The target was the DNA mismatch repair protein MutT from Bacillales.

Target sequence: MSKKSKTIIVAVKGVILYQGRILLIKRAAADSAGAGSWECAGGKIEFGESLEAALEREILEETGLAVTTKRILYAVTLLTDPARQVVIITYLCGALRDEVQLSEEHTDYRWCTVSDMNALLPPQIIADFTEHGIFELEGLLQ

Starting antibody Fv, numbered sequentially along each chain: VH: QVQLVQSGAEVKKPGASVKVSCKASGYKFTYYDMHWVRQAPGQGLEWMGYIDPGLGFTKYNEKFKGKATMTSDTSASTAYMELSSLRSDDTAVYYCARISYPKGELDVYWGQGTTVTVSS VL: DIVMTQSPSTLSASVGDRVTITCKASQSIKKYLAWYQQKPGKAPKLLISDASKLQSGVPSRFSGSGSGTEFTLTISSLQPDDFATYFCQQDFTELLTFGQGTKLEIK

Predicted starting complex, target first:
Amino acid sequence: MSKKSKTIIVAVKGVILYQGRILLIKRAAADSAGAGSWECAGGKIEFGESLEAALEREILEETGLAVTTKRILYAVTLLTDPARQVVIITYLCGALRDEVQLSEEHTDYRWCTVSDMNALLPPQIIADFTEHGIFELEGLLQ
Amino acid sequence: QVQLVQSGAEVKKPGASVKVSCKASGYKFTYYDMHWVRQAPGQGLEWMGYIDPGLGFTKYNEKFKGKATMTSDTSASTAYMELSSLRSDDTAVYYCARISYPKGELDVYWGQGTTVTVSS
Amino acid sequence: DIVMTQSPSTLSASVGDRVTITCKASQSIKKYLAWYQQKPGKAPKLLISDASKLQSGVPSRFSGSGSGTEFTLTISSLQPDDFATYFCQQDFTELLTFGQGTKLEIK
């Protein structure tokens, strides 16, 4: 990508709720954010996909879960470098079951309480969750 | 000891409405979806939708949008399903069901069913 | 929506017969299929989950098989208590769908 060519990428992420717990998954490979980072499942949309279909596809690929996209929780903009902007749209999702089958891109998973999330998530994500009321979602185990 | 106890049979005239209740006990009500399933006389099972009482989220089968309204009262551990503008072809048994997958294993509990009869 | 199609709609059989009921999904549902038995005036009873996992208390003459889009329920030696209606249900997604049912009748 040319330094003079600017791009906007749309990514979708799922806060997947099951029986009072939220699913986090652990990255296998490091990027600039650090090795083994815990995150929500999701990824980039493809041209022609709806946001919900992209999210459900990415979650299925990464976790083996078939989820339902329930509502938008928040959206944020990140500048990953001077020529690349990422718009991240985070959705609330529900799952029928908690049986996870990770892809090669992730090495671990955990169904987290609020306490677990504060212990595992990187500070940037904790700040986003705090600002947008994710820790205050109804029915979460503390 | 999960139990789902539904309200009693109802006889209604066309154009009326009916609200069926499903009182849950033996588990934490807000942690599980409550599904509703219809069975017309001599017919198969037809999924109507569910309510997630912890999130206040509902999902309807398209056939029942505008016809059925699912609500819950978390303080009473009770789910409700209301049918509006009743017609004779709404005559059916209506079941509530708790469907979940603890440790990936299907777990299902049915209410006893509520017969709704719509006649002139 | 994932459409579930059962066959046959009605099956006549005698005690001791081996019977097979099939269920076809409009798209892959992996192993995520349940079989239910229902008798008149009663709620459905879960027999099999995950295509082949027999539920506790269900007689071993019941078995299930299949994956992807085609599934079968087999009763190896029909007993009088088995005359009922049988439903398949996909549970791959939260938008659950049932097959239309198969009524198993005495010949």

All structures and binding effects described here came from computation, not measurement.

## Candidate 1

Heavy D107->R in CDR-H3 and light A51->G in CDR-L2 were applied to the starting design, which had no reliable pose from which to read contacts. Predicted binding was better than that of the start, and this candidate became the running best. Neither new residue made steady contact with the target. The effect may have come through loop shape, and neither edit could be credited alone.

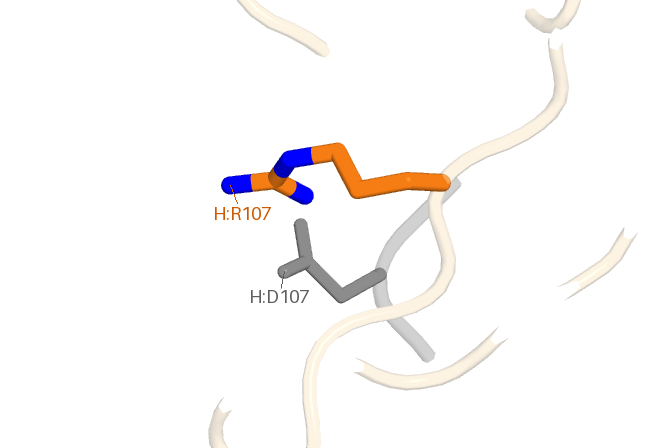
Heavy D107->R, with the old side chain gray and the new one orange; target residues, blue in other close-ups, are too distant to appear. Throughout, dashed lines are the polar contacts of just the one model drawn; the text counts only contacts that most of the models share.

## Candidate 2

Light Y32->A removed a CDR-L1 ring that lay against target R97 and hydrogen-bonded to target E99. The computed call was that binding was sharply down. No dependable pose remained, probably because a methyl group could replace neither the ring's broad surface nor its hydroxyl.

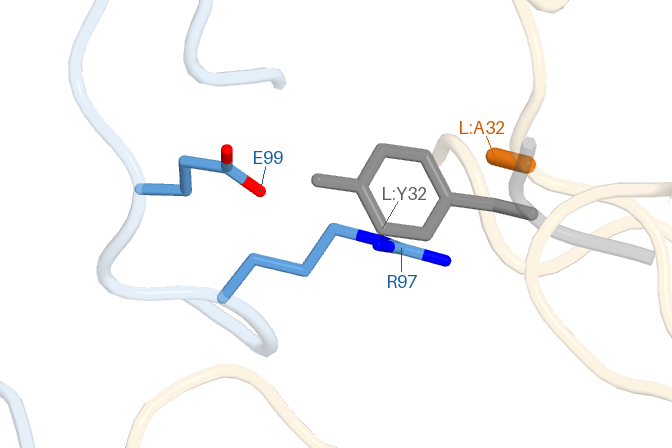
Light Y32->A with target R97 and E99.

## Candidate 3

Heavy K59->Q neutralized a CDR-H2 lysine that only grazed target T68. Following the edit, the target was expected to be bound less well than by the running best. The pose became uncertain, which so faint a contact did not readily explain.

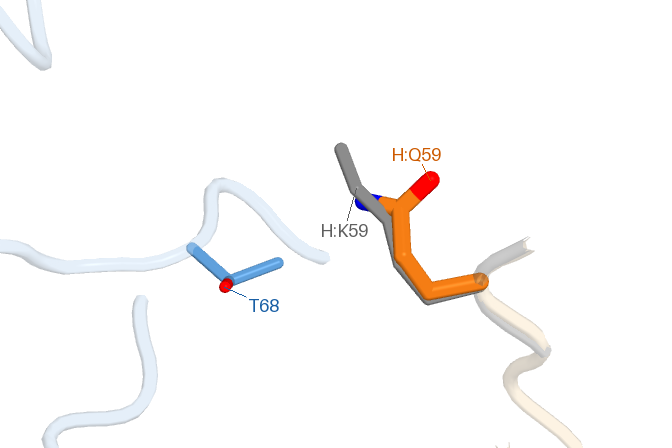
Heavy K59->Q near target T68, with the variant laid onto the earlier pose.

## Candidate 4

Heavy G104->M added a side chain where CDR-H3 brushed target Y18, while light T93->Y enlarged a CDR-L3 residue resting on target A66. The modelled interaction suffered greatly, and the antibody could not be placed reliably. Crowding or the loss of glycine's flexibility may have been responsible, but the edits were not tested separately.

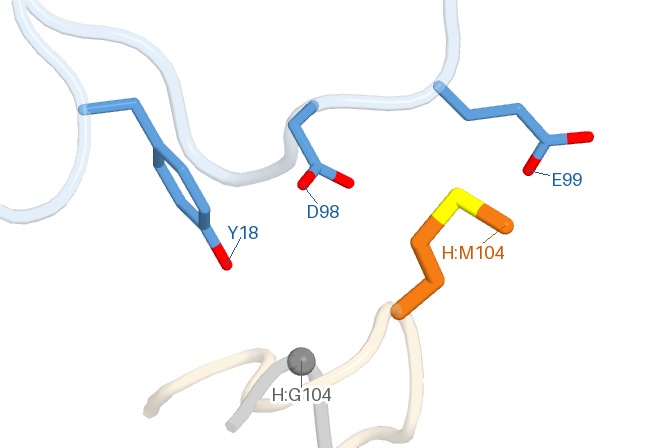
Heavy G104->M with target Y18, D98 and E99.

## Candidate 5

Heavy F57->G deleted a CDR-H2 ring packed against target T68 and K70. Predicted binding was far worse than that of the running best, with no settled pose. The ring had probably provided a nonpolar cover for the threonine's methyl group and the lysine's hydrocarbon stem, which glycine could not supply.

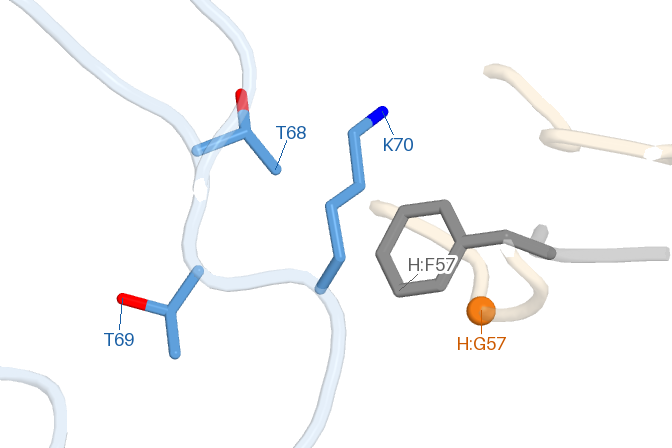
Heavy F57->G with target T68, T69 and K70.

## Candidate 6

Light E94->L replaced a CDR-L3 glutamate that hydrogen-bonded to target T68 and pressed against target T68 and L96. The prediction put binding steeply down, and no clear pose emerged. Leucine offered packing surface but no side-chain hydrogen-bond acceptor, suggesting that the polar link mattered.

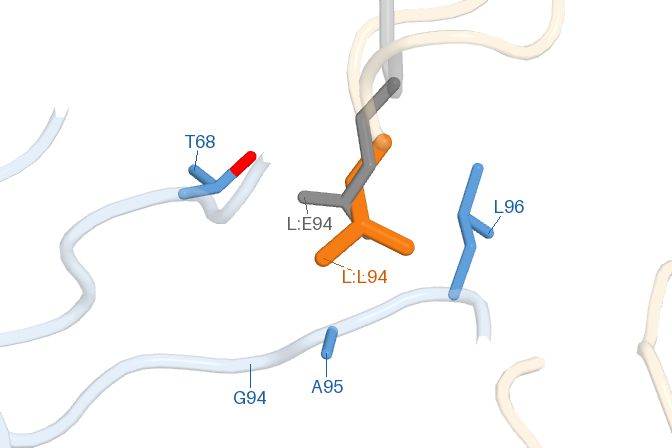
Light E94->L with target T68, G94, A95 and L96.

## Candidate 7

Heavy L55->F enlarged a CDR-H2 leucine in marginal contact with target K70 and L92. The target was predicted to be held more weakly than by the running best. The complex was poorly defined, perhaps because the rigid ring fitted less easily than leucine beside the target's strands.

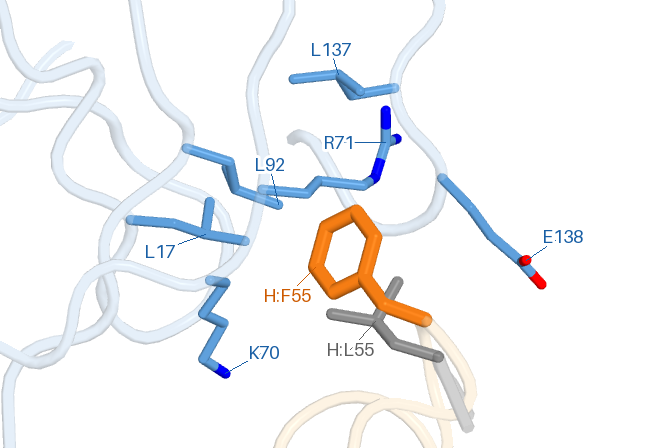
Heavy L55->F with target residues including K70, R71 and L92.

## Candidate 8

Heavy K103->Q altered a CDR-H3 lysine that skimmed target Q19, and light K31->R altered a CDR-L1 lysine salt-bridged to target E99. The computed interaction suffered, leaving no trustworthy pose. Arginine preserved the charge, so its different shape or the charge lost from the heavy chain could have been the cause.

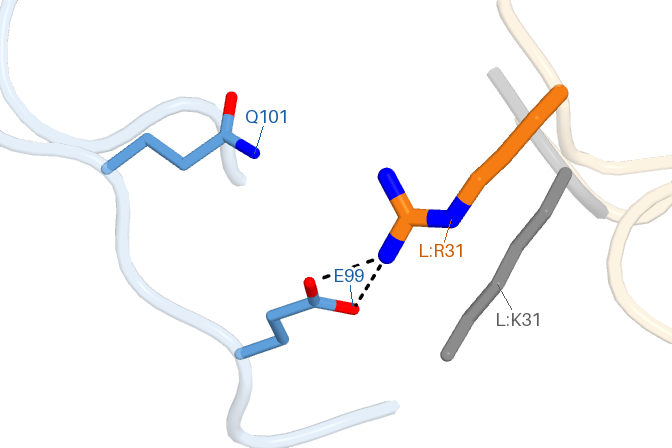
Light K31->R with target E99 and Q101.

## Candidate 9

Light K31->Y changed only the lysine paired with target E99. Modelled binding was much worse than that of the running best, and the placement became doubtful. Tyrosine could not form the salt bridge and added a bulky ring, either of which might explain a steeper fall than in the arginine-bearing candidate.

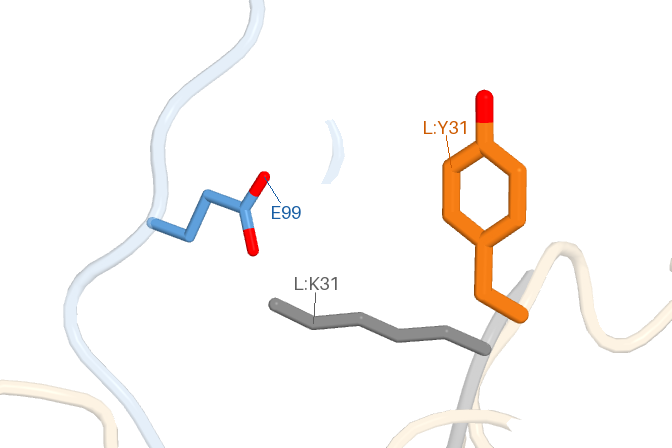
Light K31->Y with target E99.

## Candidate 10

Heavy Y50->T shortened a CDR-H2 residue that just reached target T68 and K70. The computed verdict was that binding was down. No firm pose was found. With so little direct contact to lose, the tyrosine may have mattered mainly as a support for neighboring antibody side chains.

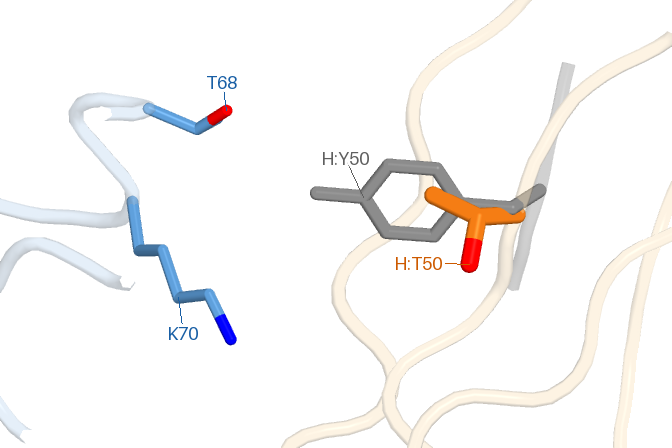
Heavy Y50->T with target T68 and K70.

## Candidate 11

Light F92->D replaced a CDR-L3 ring lying on target L60, and light E94->L again replaced the glutamate contacting target T68 and L96. The predicted interaction suffered, and the pose was unresolved. The decline was milder than with light E94->L alone, so the aspartate may have compensated in part, though no contacts showed how.

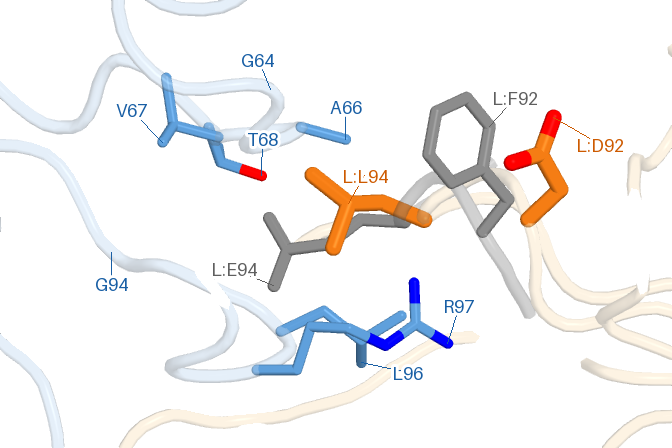
Light F92->D and E94->L with target residues including A66, T68, L96 and R97.

## Candidate 12

Heavy Y101->K replaced a CDR-H3 tyrosine that packed against target L96 and R97, hydrogen-bonded to that arginine, and made a backbone hydrogen bond to target Q19. Following the edit, the target was expected to be bound far better, and this candidate became the running best.

The lysine kept the packing and formed a backbone-to-backbone hydrogen bond with target L96. Heavy Y31 settled against target Q19 and G139, bonding to the latter's backbone. Meanwhile, light K31 and Y32 lost their polar links to target E99, and light D91 lost a salt bridge to target R97. The flexible lysine probably allowed the interface to reseat in a way that outweighed those losses.

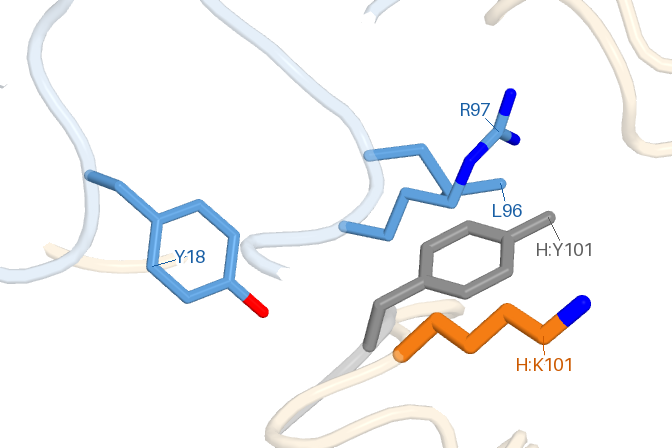
Heavy Y101->K with target Y18, L96 and R97, the old binder laid onto the new pose.

## Candidate 13

Light D91->T neutralized a CDR-L3 aspartate that rested on target L96 and made a backbone hydrogen bond to target R97. The modelled interaction benefited, and the edit was carried into the running best.

Threonine kept the backbone bond, although both it and heavy K101 no longer packed against target L96. Heavy K101 gained a salt bridge to target E99, which also came close to the like-charged light D50. Removing the aspartate's charge may have freed the lysine to pair with the target, more than repaying that repulsion.

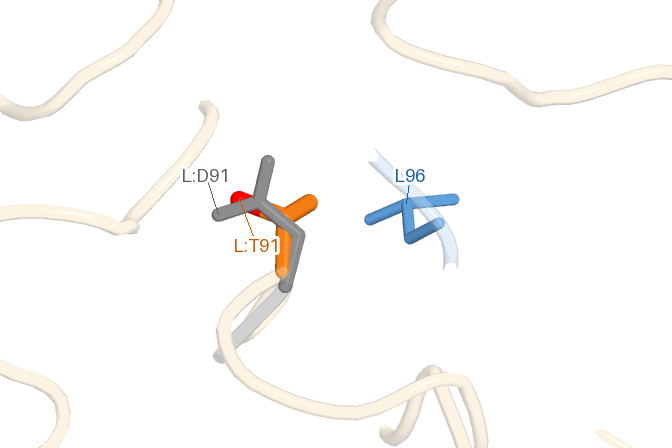
Light D91->T with target L96.

## Candidate 14

Heavy F57->D put an acid in place of the ring on target T68 and K70, while light L96->Y enlarged a CDR-L3 residue in glancing contact with the target's own L96. The computed call had binding far down, without a reliable pose. Loss of the ring was a plausible cause, given the glycine result, but the light-chain edit could have contributed.

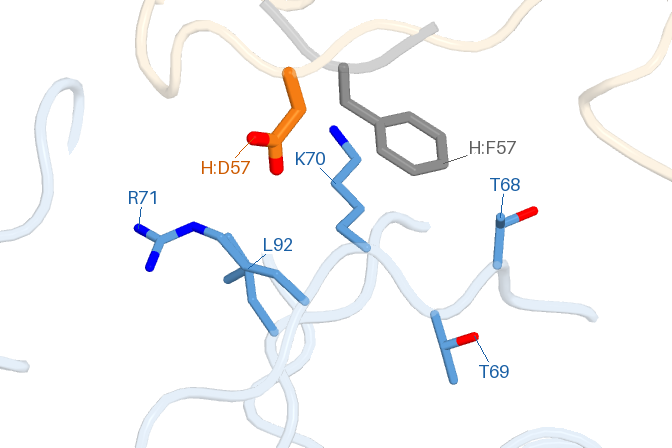
Heavy F57->D with target residues including T68, K70 and R71.

## Candidate 15

Heavy F57->I exchanged the same ring over target T68 and K70 for a branched aliphatic side chain. Predicted binding was far worse than that of the running best.

Isoleucine packed against target K70 and R71, leaving target T68 to heavy K59. Heavy Y50 closed onto target K70, heavy Y32 hydrogen-bonded to target Q19, and light D50 no longer lay near target E99. These seemingly helpful changes did not explain the decline, but the result suggested that hydrophobicity alone could not replace the flat ring.

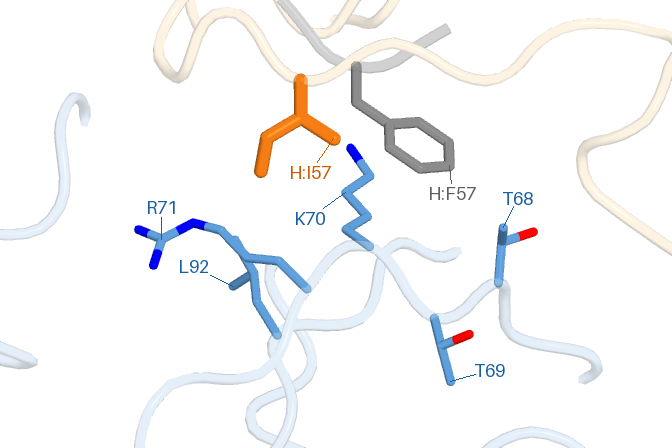
Heavy F57->I with target residues including T68, K70 and R71.

## What the target favored

The overall best was candidate 13, carrying heavy Y101->K and D107->R with light A51->G and D91->T. It had a confidently modelled interface and was predicted to bind far better than the start.

Final sequence: VH: QVQLVQSGAEVKKPGASVKVSCKASGYKFTYYDMHWVRQAPGQGLEWMGYIDPGLGFTKYNEKFKGKATMTSDTSASTAYMELSSLRSDDTAVYYCARISKPKGELRVYWGQGTTVTVSS VL: DIVMTQSPSTLSASVGDRVTITCKASQSIKKYLAWYQQKPGKAPKLLISDGSKLQSGVPSRFSGSGSGTEFTLTISSLQPDDFATYFCQQTFTELLTFGQGTKLEIK

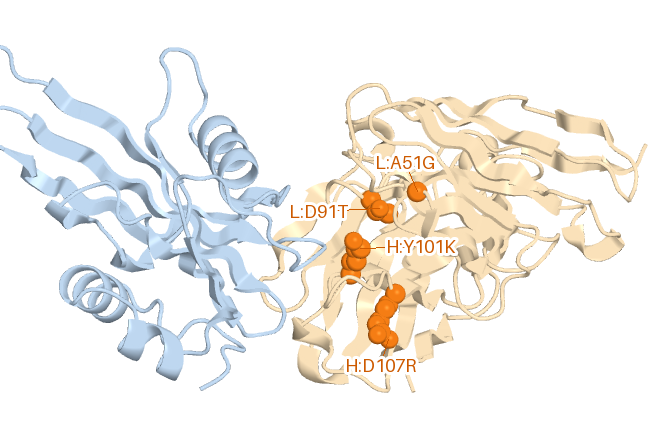
The final complex, with the target pale blue, the binder pale orange and side chains that differ from the start as orange spheres.

Along the target's L96 to E99 loop, the predictions favored backbone hydrogen bonds, supplied by heavy K101 and K103 and light T91 and F92. They preferred a flexible cation at heavy 101 facing target E99, a small neutral residue at light 91, and tyrosine at light 32 against target R97.

At target T68 and K70, they favored an aromatic ring at heavy 57 and a hydrogen-bond acceptor at light 94, with the acids heavy D33 and D52 pairing with the target lysine. Further packing came from heavy Y31 and Y32 on target Q19, heavy L55 on target L92, and light F92 on target L60 and A66.

The predictions argued against losing the rings at heavy 50, heavy 57 or light 32, and against leucine at light 94, tyrosine at light 31, phenylalanine at heavy 55 or glutamine at heavy 59. Faint contact with the target did not mean that a position was free to change.